Biochemist: A lysine stands out on the target, an HD domain-containing protein from Oscillospiraceae, because both the backbone and acidic side chains of our 79-residue minibinder meet it.

The target sequence: MPKENDAAAKQRTQDVNRVALRMKQYYHGDMNKVQHFVRVYTLAKSIGELERLSDEEQFDLELAAVVHNVEGDRIPVVRDILRECGVTEAAAMKVCHMVENAENYEHIGTLDHQILIEAKLIVDFKEQNTPEKEIIRKAEDIFLTNTGKLFLKRAFHL

The starting binder: ESRAKRIGPFFEEAEKDVASGDGDPFKVVYSASDPFVKFFFSLEDDDEDEEEEFEKALEAFEGVLKAILRALRKDVKER

Structural biologist: That is target K24. All structures and outcomes here are computed predictions, not measurements. The binder lays its second and third helices against the target, with their connecting loop beside that lysine.

Biochemist: What does S33D do in the binder's second helix?

Structural biologist: It is predicted to be harmful, so the starting design remains the current lead. The serine only grazes target V38 and R39, and the candidate cannot be placed reliably enough to explain the loss.

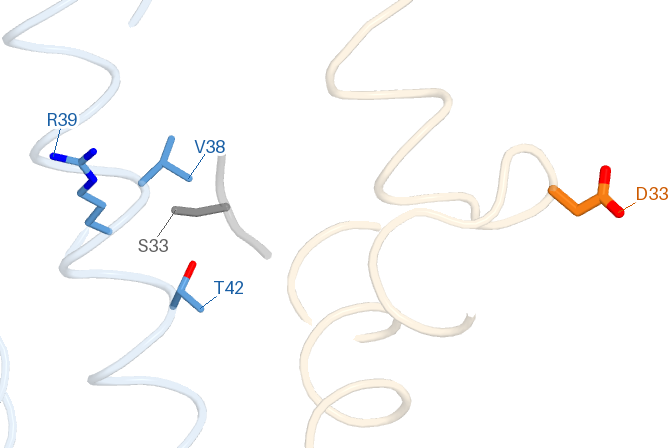
S33D overlaid on the earlier pose, with the old side chain gray, the new one orange, and target V38, R39 and T42 blue. Only one of the repeated predictions is pictured each time, with dashes for its possible hydrogen bonds; only those that persist from model to model count as bonds in the text.

Biochemist: And F41L in the second helix, with E62H in the third?

Structural biologist: The modelled interaction gets stronger, and both carry forward. Leucine keeps the phenylalanine's contacts with target G29, M31 and V34, trading D30 for K24. Histidine still rests against target K45 and adds hydrogen bonds to S46 and E49. Either replacement could be responsible.

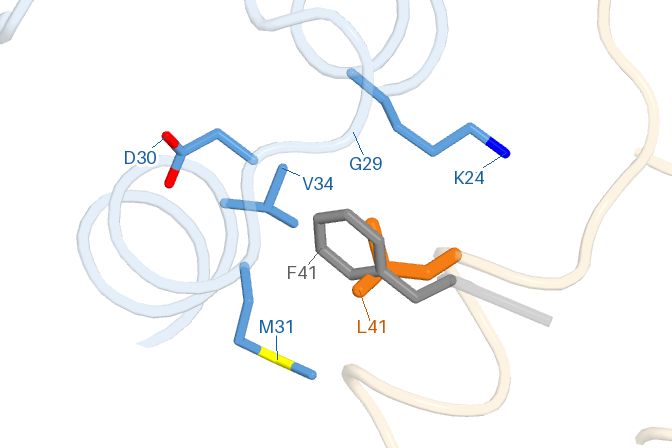
F41L among target K24, G29, D30, M31 and V34.

Biochemist: What about F26W, in the second helix?

Structural biologist: It scores level with the current lead and is not kept. The larger ring adds target I122, V123 and F151 to the existing K126 and A155 contacts, without apparent benefit.

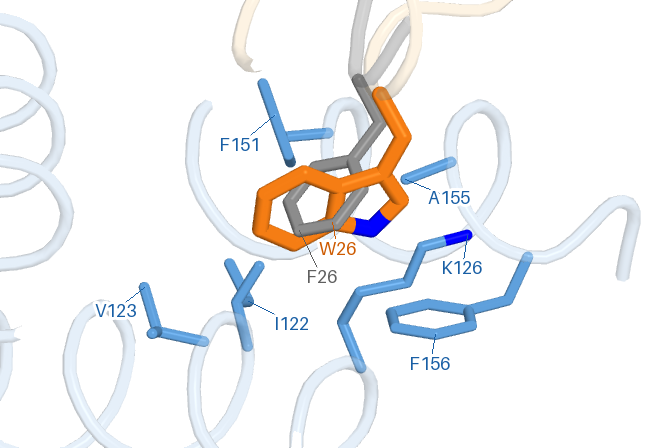
F26W with target I122, V123, K126, F151 and A155.

Biochemist: And Y30W, one turn along?

Structural biologist: It is predicted to be harmless, but no improvement, so tyrosine stays. Both rings lie against target R39 and K126, and tryptophan also reaches V123.

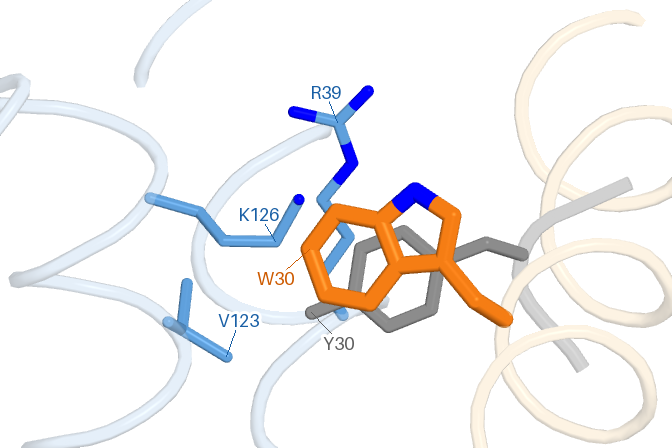
Y30W beside target R39, V123 and K126.

Biochemist: How does F36L fare on that helix?

Structural biologist: It scores above the current lead and takes its place. Phenylalanine presses against target V38, whereas the smaller leucine hardly reaches it. Less bulk may let the helices settle better, though the contacts do not establish that.

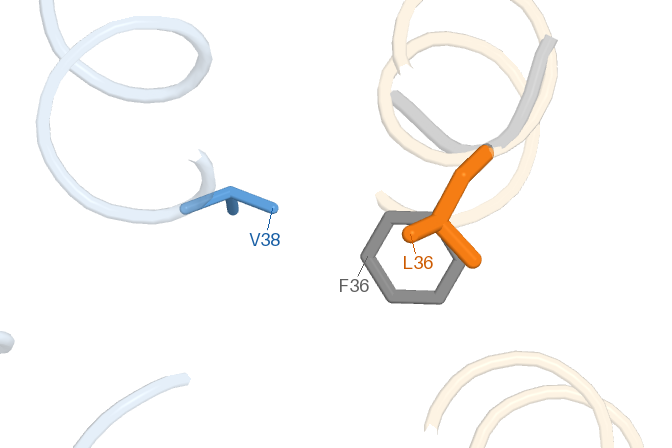
F36L next to target V38.

Biochemist: What if binder position 62 changes again, with H62R?

Structural biologist: That is predicted to strengthen binding, and it is kept. Hydrogen bonds to target S46 and E49 give way to bonds with N17 and Y41, despite the positive target K45 nearby. The binder also shifts, and its D24 forms a salt bridge with target R154. Arginine's long reach may favor this arrangement.

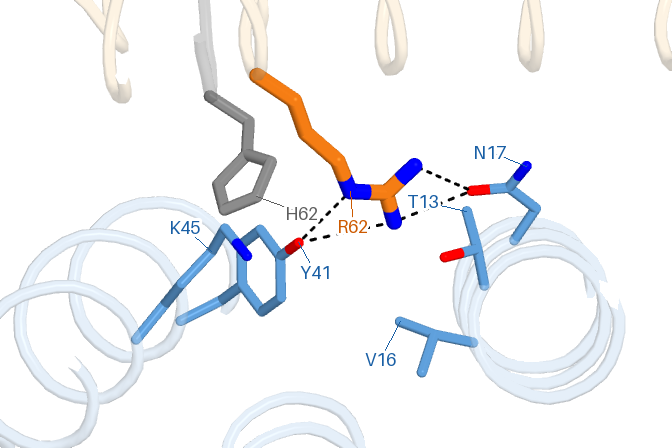
H62R with target T13, V16, N17, Y41 and K45.

Biochemist: What about D45R in the connecting loop?

Structural biologist: The modelled interaction gets much weaker, so aspartate stays. Its salt bridge to target K24 and its contact with Q25 vanish, and arginine finds no lasting partner. A positive charge probably suits the lysine's surroundings poorly.

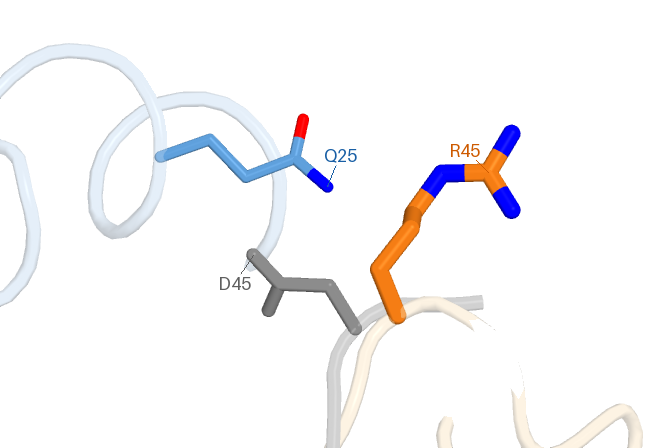
D45R near target Q25.

Biochemist: And E50F with V76R, both in the third helix?

Structural biologist: The pair scores below the current lead and is dropped. Phenylalanine still touches target L21 but cannot reproduce glutamate's salt bridge to K24 or hydrogen bond to Q25. Valine skims target L150, while arginine lands near the like-charged target R52. Either change could hurt.

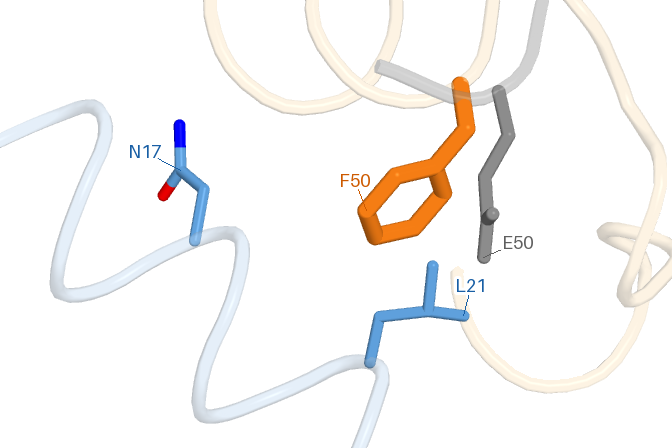
E50F beside target N17 and L21.

Biochemist: What does V76R do alone?

Structural biologist: It is predicted to weaken binding and is also dropped. The faint contact with target L150 goes, and nothing stable replaces it. The previous loss therefore cannot simply be blamed on E50F.

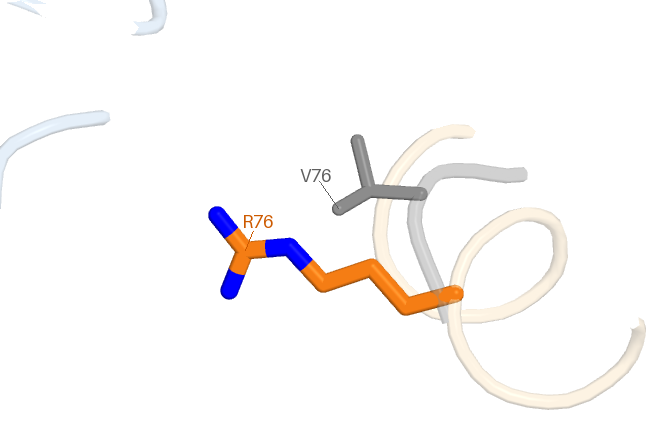
V76R, with no target residue close enough to draw.

Biochemist: How about K27S, in the second helix?

Structural biologist: The prediction is essentially unchanged, and lysine stays. Serine gives up the hydrogen bond to target H157, which suggests that bond contributes little overall.

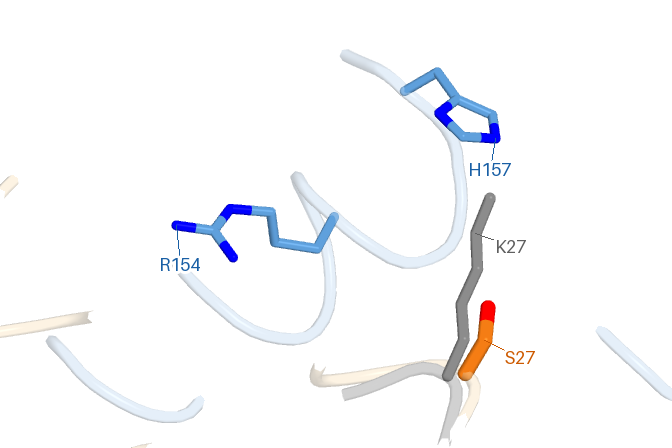
K27S near target R154 and H157.

Biochemist: And L65M, in the third?

Structural biologist: It scores far below the current lead and is discarded. Leucine nestles against target T42 and K45, while methionine merely brushes S46. Both are hydrophobic, so leucine's branched shape probably matters.

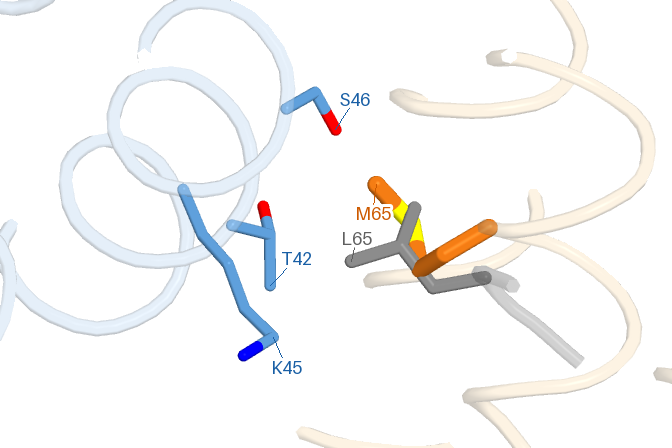
L65M with target T42, K45 and S46.

Biochemist: What happens with E50K and F61N together on that helix?

Structural biologist: They are predicted to be very harmful, and neither is kept. Lysine retains contact with target L21 but loses the bonds to K24 and Q25, and binder D45 loses its salt bridge too. Asparagine gives up phenylalanine's packing against target T42. Charge repulsion and lost packing are both plausible, but this candidate cannot separate them.

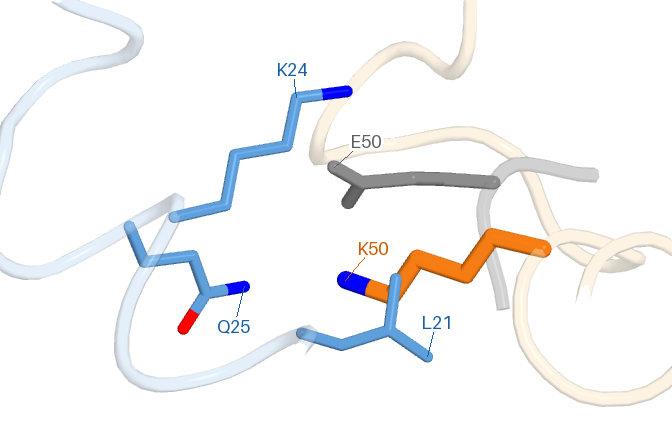
E50K beside target L21, K24 and Q25.

Biochemist: And E44D, in the connecting loop?

Structural biologist: Predicted binding weakens sharply, so glutamate stays. It only grazes target K24, and the shorter aspartate has no consistent contact. That small difference does not explain so large a loss.

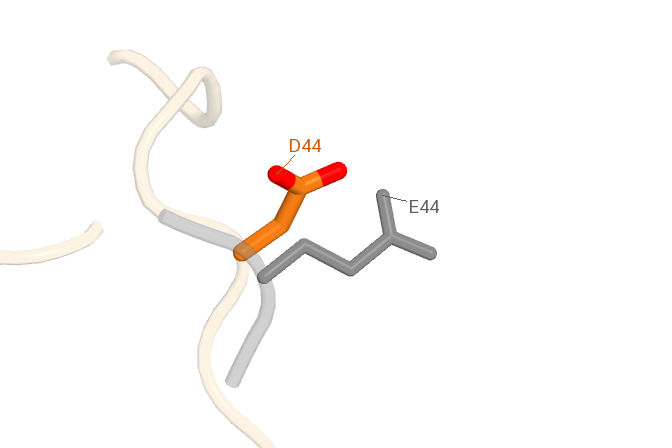
E44D, with no target residue within drawing range.

Biochemist: What about L72I, in the third helix?

Structural biologist: It is predicted to be helpful and joins the current lead. Leucine contacts target F151, while isoleucine reaches both F151 and L50. Branching nearer the backbone may fit this hydrophobic patch better.

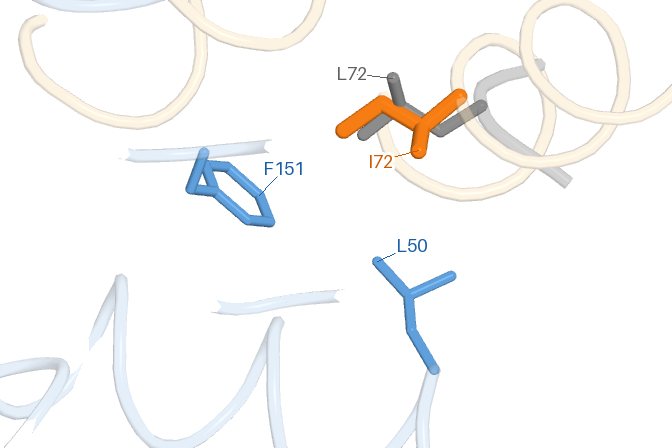
L72I with target L50 and F151.

Biochemist: And D24S, in the loop before the second helix?

Structural biologist: It scores about the same and is not adopted. Serine loses the salt bridge to target R154 and scarcely touches it, so that pairing seems dispensable.

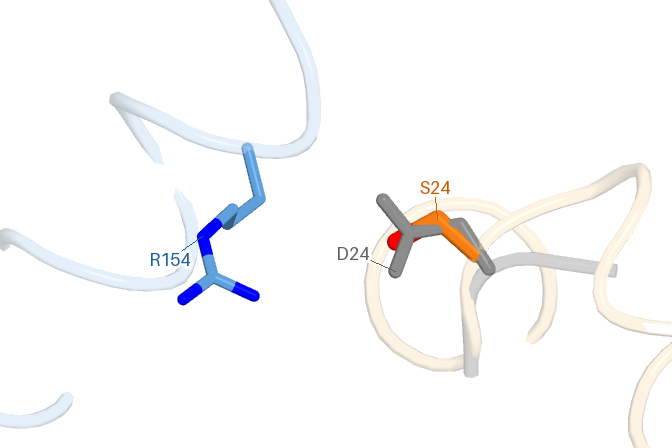
D24S next to target R154.

Biochemist: How does L43N fare in the connecting loop?

Structural biologist: The modelled interaction gets weaker, and leucine stays. The backbone hydrogen bond to target K24 disappears. Asparagine has the same backbone atoms, so it may be altering the loop's shape.

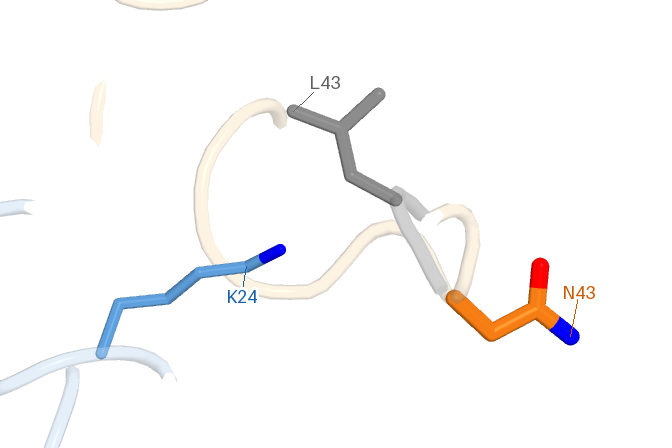
L43N near target K24.

Biochemist: And K27D, back in the second helix?

Structural biologist: This candidate scores above the current lead and is kept. The hydrogen bond to target H157 gives way to glancing contacts with R154, A155 and H157. Since serine here makes no difference in an earlier lead, the gain may come from placing a negative charge near target R154.

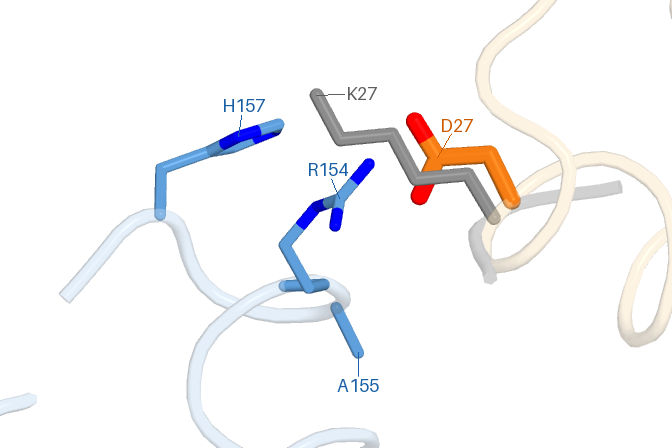
K27D with target R154, A155 and H157.

Biochemist: Which design comes out best overall?

Structural biologist: The one carrying K27D, F36L, F41L, E62R (by way of histidine) and L72I. It scores far above the start, and its interface is confidently predicted.

Its sequence: ESRAKRIGPFFEEAEKDVASGDGDPFDVVYSASDPLVKFFLSLEDDDEDEEEEFEKALEAFRGVLKAILRAIRKDVKER

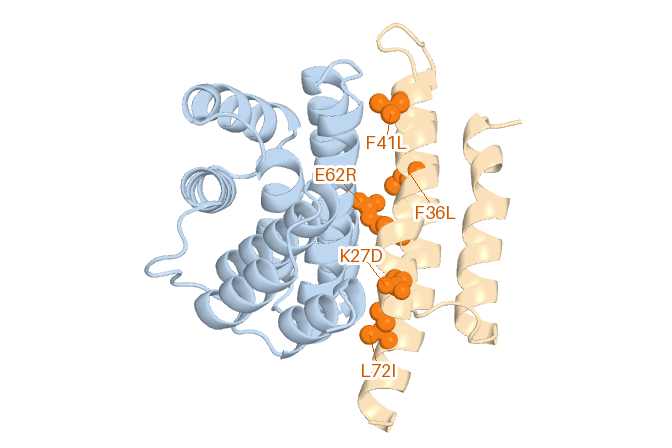
The whole final complex, with the target pale blue, the binder pale orange, and side chains that differ from the start as orange spheres.

Biochemist: So what does this target want from a binder?

Structural biologist: The predictions favor acidic side chains around target K24, supplied by binder D45 and E50, with binder L43 and E44 preserved in the loop. On the binder's third helix, they favor hydrophobic packing from F61 and L65 against target T42, and from I72 against target L50. A long hydrogen-bond donor, binder R62, suits target N17 and Y41.

On the binder's second helix, aromatic F26 rests on target F151, while binder Y30 and D34 engage target R39. The preferred design has aspartate at binder position 27 and leucines at 36 and 41, though F41L is never assessed alone.

Enlarging binder F26 or Y30 to tryptophan brings no predicted gain. The predictions argue against positive charge near target K24, and against aspartate at binder position 33, methionine at 65 and arginine at 76. Even conservative replacements need checking, as E44D and L65M show.